# Fitting a nanobody to the strands of Hfq

A phenylalanine is the most distinctive residue at this site, the lone aromatic ring among aliphatic and polar neighbours. The target is the RNA-binding protein Hfq from Acidobacteriota, and the binder is a nanobody.

Target sequence: MEKQTAQNIQDAFLNSARRERHSVVIHLLQGSTLAGRIKSFDKFSVLLDVGGQDFLIFKHAISTISQERKKTETE

Starting nanobody: QVQLVESGGGLVQAGGSLRLSCAASGRTSSILIMGWYRQAPGKQRELVAAIGSNGRTGYGDFVKGRFTISRGNAKNTVYLQMNSLSVEDTAVYYCAAGHFDLNGPDGFSEKFMTYWGQGTQVTVSS

This is the structural model for those sequences.
């Protein structure tokens, strides 16, 4: 049985996004996209605040999550 | 949290053109879709055009290629170019924005729009 001692990249990303209260964009496998702020998450789910409404998103339905970053570029 | 300001409405003769603009301000970073809906007196509000963050567009059936929605350079502005206008296009045109870009044609339904402008009157004279 392999010992896992490394930080979970998924948890680190989600924790960073939640703590910093950045807007995230979640792309679902079926093609739909939601944008909001992460309220909490666990092993199987992400709880997203979308315009004051809570959405429970099951991680197995997620393709990608992107975090809005500080804008430092111009057009 | 998000304010939408429409401009470009007015009086135009049949066959003419108008360009509507909508600028979003405030907390716009989570807006994934913007669009235009219209309501004529005594009728239900209906989709005119909507555009998602990835450029996917949808139009009401009555548009028939006459109108084009586009996004401005700042992403917080959308335009509606309306050509070949007829008296049936007379209505109040509302800008709307939402947090969902849902796959499929129903994803442009007004029920998924969170923010609405005050509306701009478009009047087409014969």
């Amino acid at each position: 049985m392999e010992k896992q001692t490394a930080q979970n990249i998924q948890d680190a990303f989600l924790n960073s996004a939640r703590r910093e209260r950045h807007s995230v964009v979640i792309h679902l496998l079926q093609g739909s996209t939601l944008a909001g702020r992460i309220k909490s998450f666990d092993k199987f789910s992400v709880l997203l605040d979308v315009g004051g409404q809570d959405f429970l998103i099951f991680k197995h339905a997620i393709s990608t999550i992107s975090q809005e970053r500080k804008k430092t570029e111009t057009e | 949290q998000v304010q939408l300001v429409e401009s470009g409405g007015g009086l135009v003769q049949a066959g003419g053109s108008l360009r509507l603009s909508c600028a979003a301000s405030g907390r716009t970073s989570s807006i994934l879709i913007m669009g235009w809906y219209r309501q004529a007196p005594g009728k239900q509000r209906e989709l005119v055009a909507a555009i998602g963050s990835n450029g996917r567009t949808g139009y009401g059936d009555f548009v028939k290629g006459r109108f084009t929605i586009s996004r401005g350079n700042a992403k917080n502005t959308v335009y509606l170019q309306m050509n070949s206008l007829s008296v049936e296009d007379t209505a109040v045109y509302y800008c709307a924005a939402g947090h969902f870009d849902l796959n499929g044609p129903d994803g442009f339904s007004e029920k998924f729009m969170t923010y609405w402008g005050q509306g701009t009157q478009v009047t087409v004279s014969s």

All structures here are computed, and each outcome reflects how a prediction model rates the interface, with nothing measured. Numbering runs sequentially along each chain, not by an antibody scheme. Target residues are labelled Hfq, and the rest are the nanobody's. Each step is made on the incumbent, the best design so far, and compared with it.

## CDR3 and CDR1 along the Hfq strand

Step 1, L102F in CDR3, brings a large predicted gain and becomes the incumbent. The starting nanobody cannot be placed reliably on the target, whereas this variant can, with F102 just grazing Hfq Q30 and S32. Such light contact hardly explains the size of the effect. The ring may help shape the loop, but that is an inference.

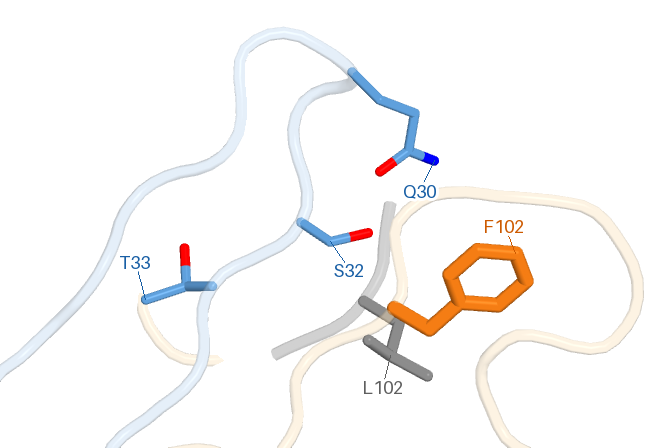
L102F beside Hfq Q30, S32 and T33, with the old side chain in gray, the new one in orange and target residues in blue. Dashes in these pictures mark polar contacts in a single prediction; only those that persist from model to model count as bonds in the text.

Step 2, S30G/F100I, is predicted to improve binding, and both substitutions carry forward. F100 lies against Hfq L34 and F55, while I100 keeps both and adds Hfq V50, so a branched aliphatic chain may fit this hydrophobic patch better than a flat ring. In CDR1, G30 skims Hfq S23 and A35 as serine does. The two contributions cannot be separated.

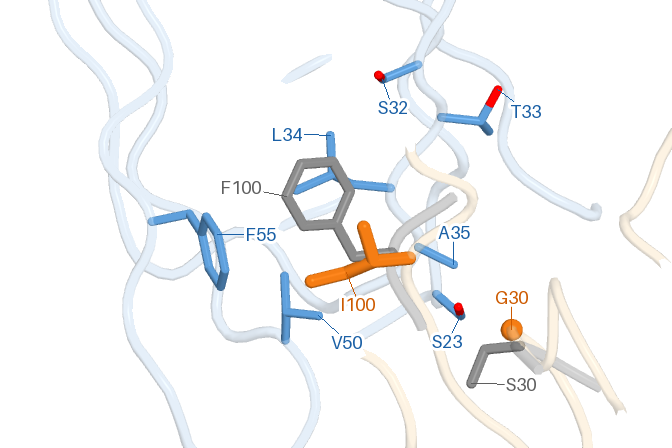
S30G/F100I with Hfq S23, L34, A35, V50 and F55.

Step 3 makes L32Y in CDR1, and the result is a large predicted loss. L32 rests on Hfq T33, L34 and A35, but with tyrosine there is no dependable binding mode. The likely reading is that leucine fits closely against this strand, leaving little room for a longer, rigid ring with a polar tip.

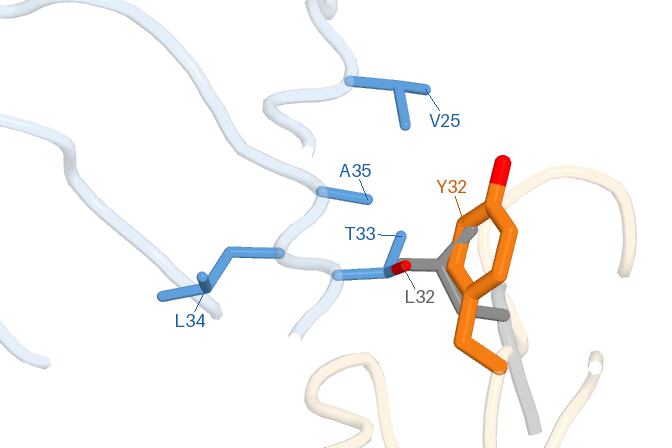
L32Y with Hfq V25, T33, L34 and A35.

With N103I, step 4 is about level by the score and is not adopted. The backbone hydrogen bonds to Hfq Q30 and S32 persist, as does packing against Hfq G31, and isoleucine also leans on Hfq S32. The asparagine amide thus appears dispensable, though the extra packing brings no clear benefit.

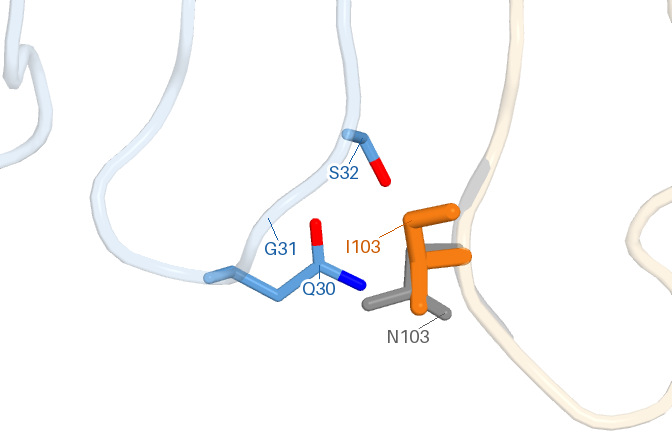
N103I with Hfq Q30, G31 and S32.

## CDR2 and the neighbouring loops

Step 5, S53N in CDR2, leaves predicted binding essentially unchanged, so serine stays. Neither residue keeps up any contact with Hfq, and exchanging small polar side chains away from the interface would be expected to matter little.

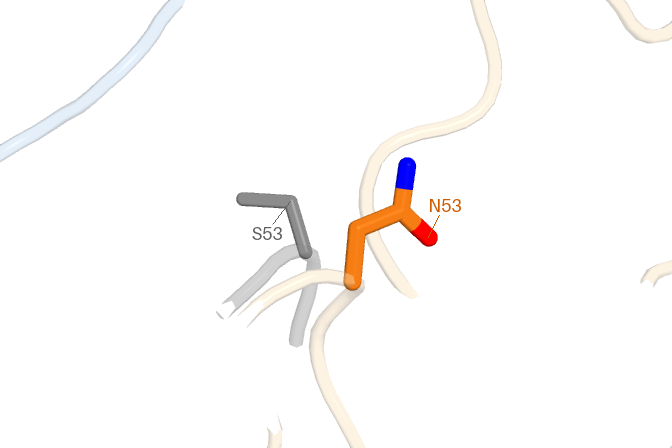
S53N, with no Hfq residue near enough to be drawn.

Step 6, L32H/I100V/D101G/F102L, is expected to reduce affinity sharply. In the incumbent, L32 and I100 supply hydrophobic packing, D101 pairs its backbone with that of Hfq T33, and F102 brushes Hfq Q30 and S32. The variant cannot be placed with confidence. A more polar residue at 32, a more flexible backbone at 101 and the reversal of step 1 are all plausible contributors.

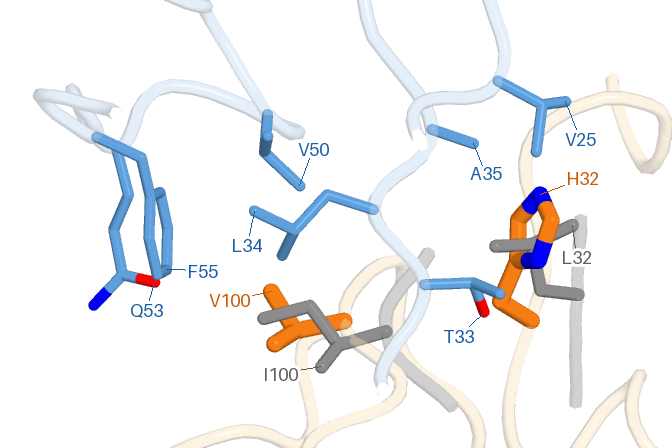
I100V and L32H with Hfq T33, L34, A35, V50 and F55.

## CDR3 from Hfq Q30 to A35

In step 7, N103D is predicted to impair binding. Aspartate keeps the backbone hydrogen bonds to Hfq Q30 and S32 and the packing against Hfq G31, so the contacts do not explain the drop. Since the two side chains are nearly the same shape and isoleucine is tolerated, the cost may lie in partly shielding a negative charge from water.

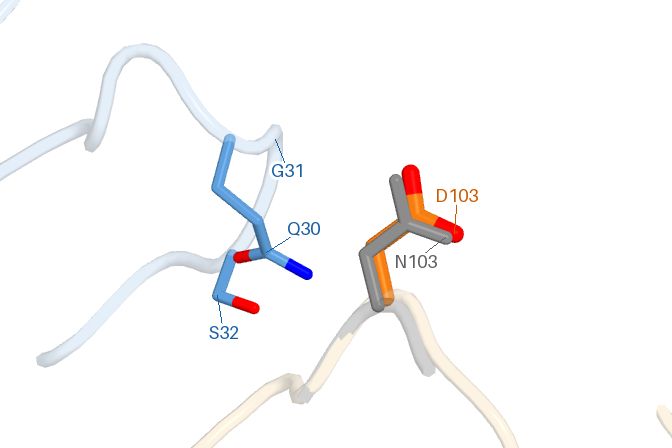
N103D next to Hfq Q30, G31 and S32.

Step 8, H99W/N103K, is far inferior by the score. W99 preserves the histidine's main-chain hydrogen bond with Hfq A35 and extends its packing from Hfq V50 to Hfq A35 and G51. K103 still meets Hfq G31 and S32 but loses the backbone bond to Hfq Q30. More contact is no guarantee of a better interface: the bulky indole, the new charge or both may disturb how the loop lies.

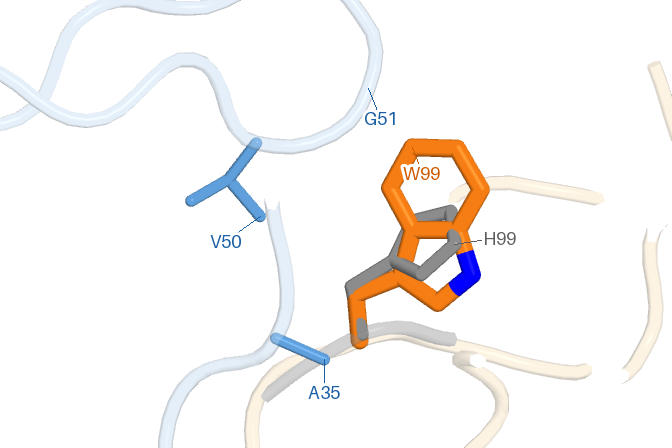
H99W with Hfq A35, V50 and G51.

G30V/I100N/D101K/F102S, step 9, gives a large predicted loss. No trustworthy complex emerges, so only the old contacts offer clues. Asparagine puts a polar amide where I100 covers Hfq L34, V50 and F55, and serine removes the ring at 102. Either could be costly, as could the charge reversal at 101 or the added bulk at 30.

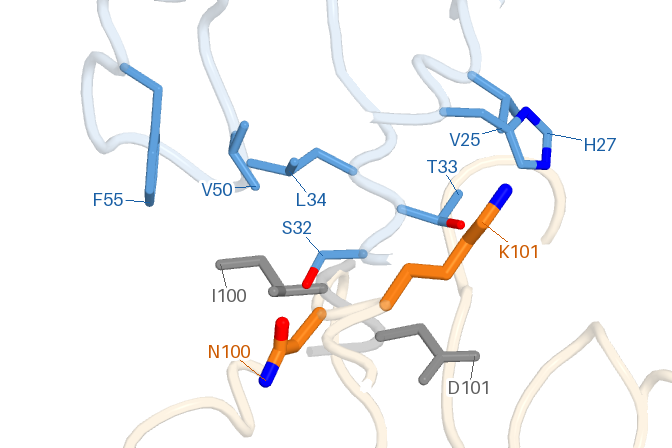
I100N and D101K laid onto the earlier design's pose, with Hfq T33, L34, V50 and F55.

## CDR1 and the rim around Hfq S23

Step 10 combines G30R/F102L and is predicted to impair binding severely. R30 turns a glancing contact into packing and a hydrogen bond with Hfq S23, while L102 grazes only Hfq S32. Nearby, N103 trades its backbone hydrogen bond to Hfq Q30 for a bond to that residue's main chain. Given step 1, losing phenylalanine is the natural suspect, although arginine is not cleared.

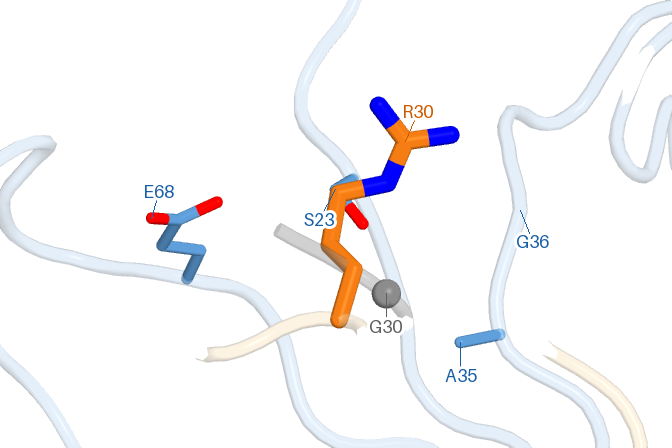
G30R with Hfq S23, A35, G36 and E68.

For step 11, S29T/L32M/I100V/N103D, the expected affinity falls steeply. M32 keeps Hfq T33 and A35 but loses Hfq L34, and the shorter V100 no longer reaches Hfq V50. T29 picks up only a faint touch on Hfq T74. D103 keeps its contacts but is already unfavourable alone, and thinner hydrophobic packing probably adds to that cost.

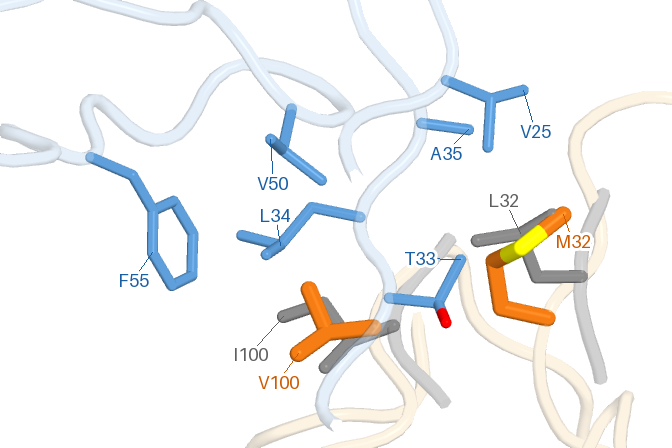
L32M and I100V with Hfq T33, L34, A35, V50 and F55.

Step 12, S29N/G30L/L32I/I100V, comes out as a predicted loss. Several contacts are added: N29 hydrogen-bonds to Hfq E68, L30 settles against Hfq S23 and A35, and F102 reaches Hfq F55. V100 keeps all of isoleucine's partners this time. However, I32 loses Hfq L34, and the N103 bond to Hfq Q30 switches as in step 10. Gains at the rim seem unable to offset changes along the strand.

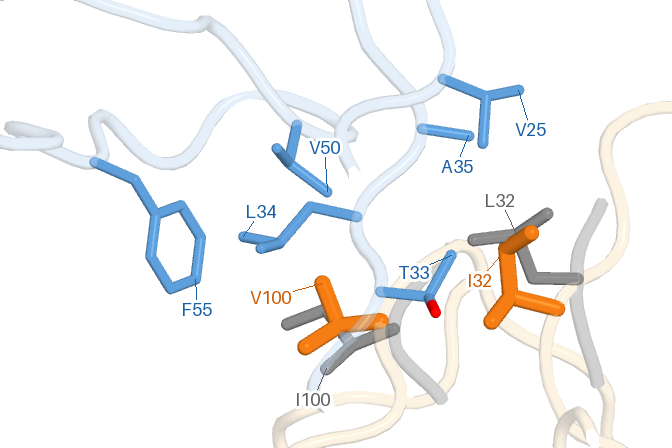
I100V and L32I among Hfq T33, L34, A35, V50 and F55.

## Around Hfq A35 and V50

Step 13, L32G/H99M, is expected to reduce affinity greatly, and the nanobody has no well-defined position. Glycine deletes the side chain that covers Hfq T33, L34 and A35, which seems the likelier cause. Methionine's effect in place of H99, beside Hfq A35 and V50, cannot be read separately.

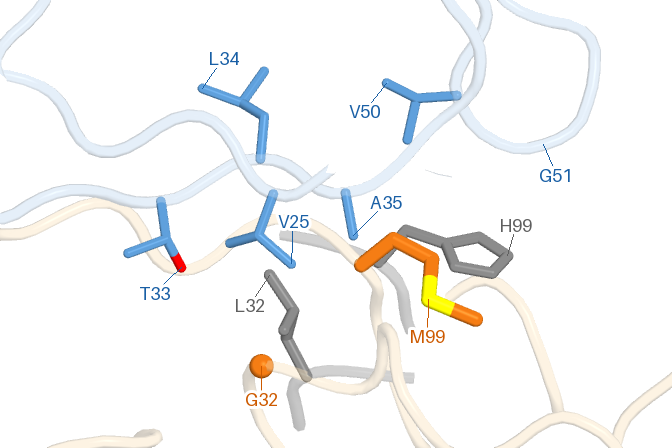
H99M and L32G with Hfq T33, L34, A35 and V50.

Step 14, I33V/H99L/N103I/D106G, is expected to enhance affinity, and the whole set enters the incumbent. L99 retains the main-chain bond with Hfq A35 and the packing against Hfq V50, while I103 adds packing on Hfq S32. Positions 33 and 106 have no lasting target contact before or after.

Because N103I alone is neutral in step 4, the gain probably involves the other substitutions. Leucine is a sensible nonpolar partner for a valine, but indirect effects of V33 or G106 on loop shape are also possible.

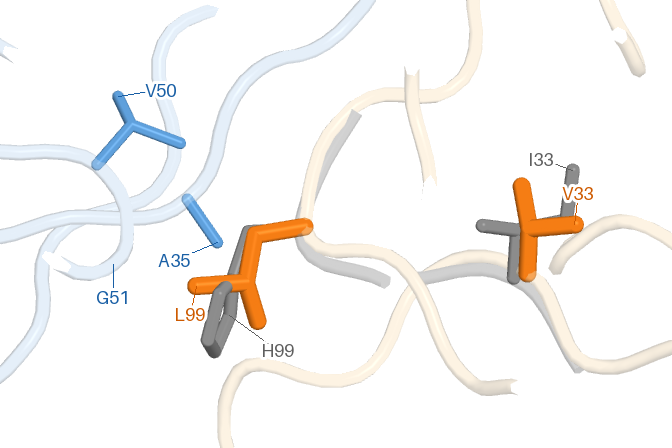
H99L and I33V, with Hfq A35, V50 and G51.

Step 15 introduces S29K/L32S/L99Q/D101S, a large predicted loss that leaves the binding mode uncertain. The leucines facing Hfq T33 to A35 and Hfq V50 both become polar, which plausibly weakens packing. Serine could in principle keep the backbone bond of D101, and S29 only skims Hfq S23 and E68, but neither substitution can be excused on this evidence.

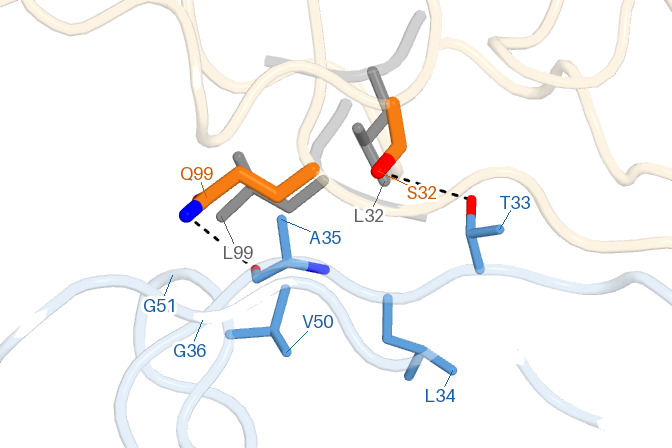
L99Q and L32S with Hfq T33, L34, A35 and V50.

By the score, step 16, G30Y/L32D/L99M/D101T, is far inferior to the incumbent. Again the complex is not reliably modelled. Aspartate brings a charge to where L32 lies against the Hfq strand, and burying a carboxylate without a partner is usually expensive. The changes at 30, 99 and 101 border the same strand and may contribute.

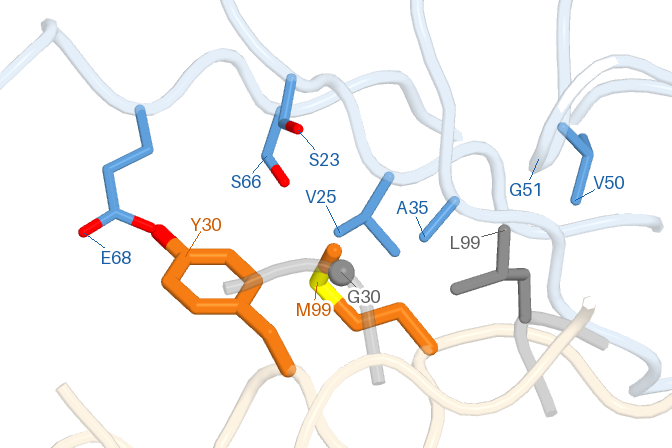
L99M and G30Y with Hfq S23, A35, V50 and E68.

## The stretch around Hfq G31 and T33

Step 17, G30Y/D101L/I103T/T114N, is predicted to impair binding heavily. L101 keeps the main-chain bond with Hfq T33, so that bond does not require aspartate. Y30 packs more fully against Hfq S23 and A35, and the light touch at 114 shifts from Hfq G51 to Hfq V50. The visible losses are at T103, which gives up the backbone bond to Hfq Q30 and the packing on Hfq S32. That may be part of the cause.

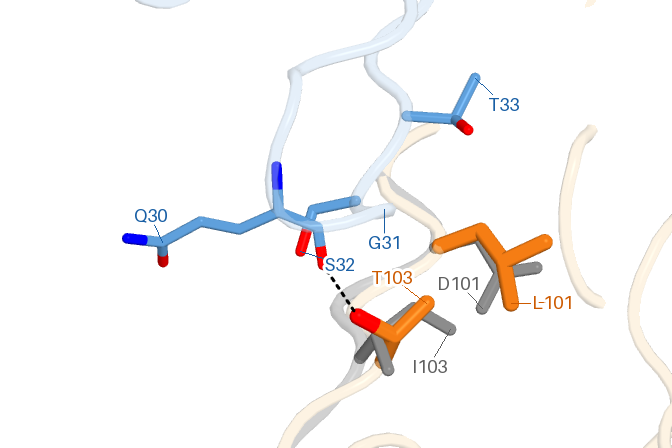
I103T and D101L with Hfq Q30, G31, S32 and T33.

In step 18, G30S/G52A/F102L/I103V produces a large predicted loss. S30 gains a hydrogen bond to Hfq S23, and position 52 still makes no lasting contact. Both L102 and V103 let go of Hfq Q30, and V103 also stops packing against Hfq S32. As in steps 8 and 17, a poor result accompanies a looser hold on this end of the site.

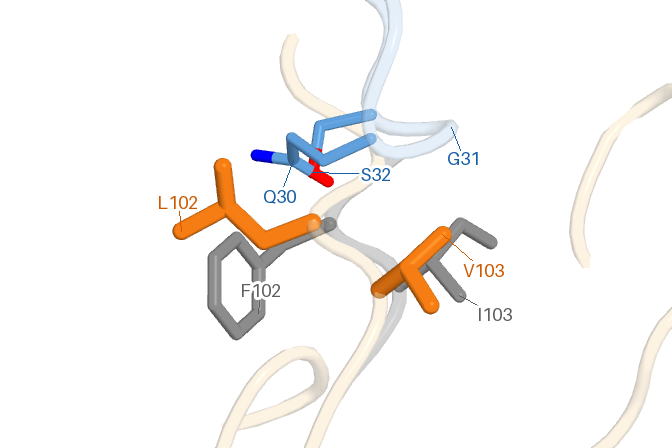
I103V and F102L with Hfq Q30, G31 and S32.

Step 19, L32D/F102R, is expected to reduce affinity drastically, and no credible placement is found. Charged residues replace both the leucine lying on Hfq T33 to A35 and the ring beside Hfq Q30 and S32. Each position is sensitive to a single substitution, so either could account for the result.

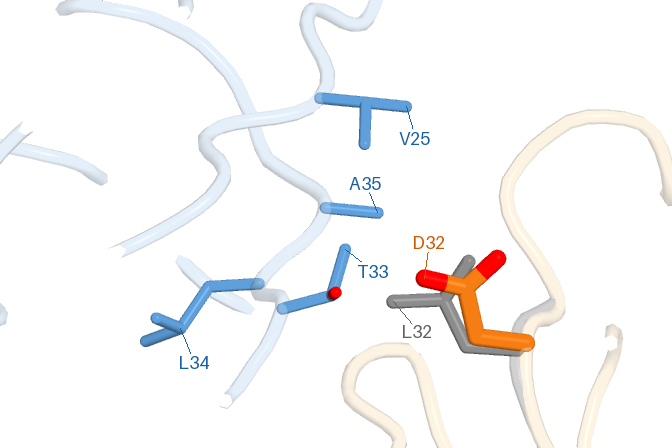
L32D laid onto the earlier design's pose, with Hfq V25, T33, L34 and A35.

## The interface as a whole

The best design is the incumbent from step 14, carrying S30G/I33V/H99L/F100I/L102F/N103I/D106G. It is far superior to the start by the score, although its predicted interface is only moderately confident.

Final nanobody: QVQLVESGGGLVQAGGSLRLSCAASGRTSGILVMGWYRQAPGKQRELVAAIGSNGRTGYGDFVKGRFTISRGNAKNTVYLQMNSLSVEDTAVYYCAAGLIDFIGPGGFSEKFMTYWGQGTQVTVSS

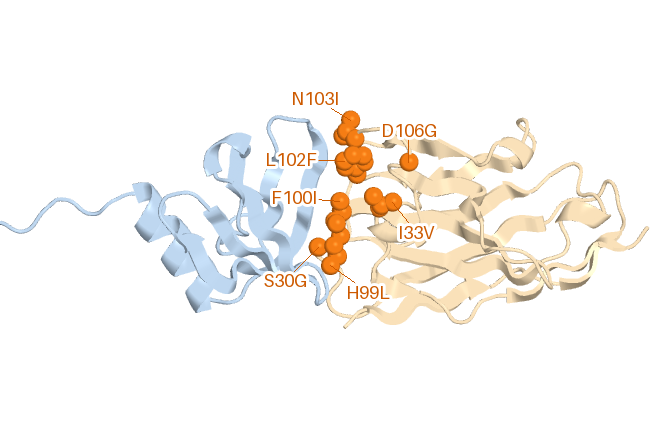
The whole final complex, with Hfq in pale blue, the nanobody in pale orange and side chains that differ from the start as orange spheres.

The predictions favor a binder that lays its CDR3 backbone along the Hfq strand, with hydrogen bonds from position 99 to Hfq A35, from 101 to Hfq T33, and from 103 to Hfq Q30 and S32. Around those bonds they favor medium-sized aliphatic side chains: L32 against Hfq T33 to A35, L99 against Hfq V50, and I100 across Hfq L34, V50 and F55. The support for L99 and I100 comes only from combined substitutions. Position 102 does best with phenylalanine despite its slight contact, and 103 accepts isoleucine or asparagine.

The predictions disfavor every tested variant that replaces L32 or F102, as well as those that put a charge at 103 or lose its backbone bond to Hfq Q30. Extra rim contacts from positions 29 and 30 never make up for the changes that accompany them, so the favored design keeps those residues small and preserves the fit along the strand.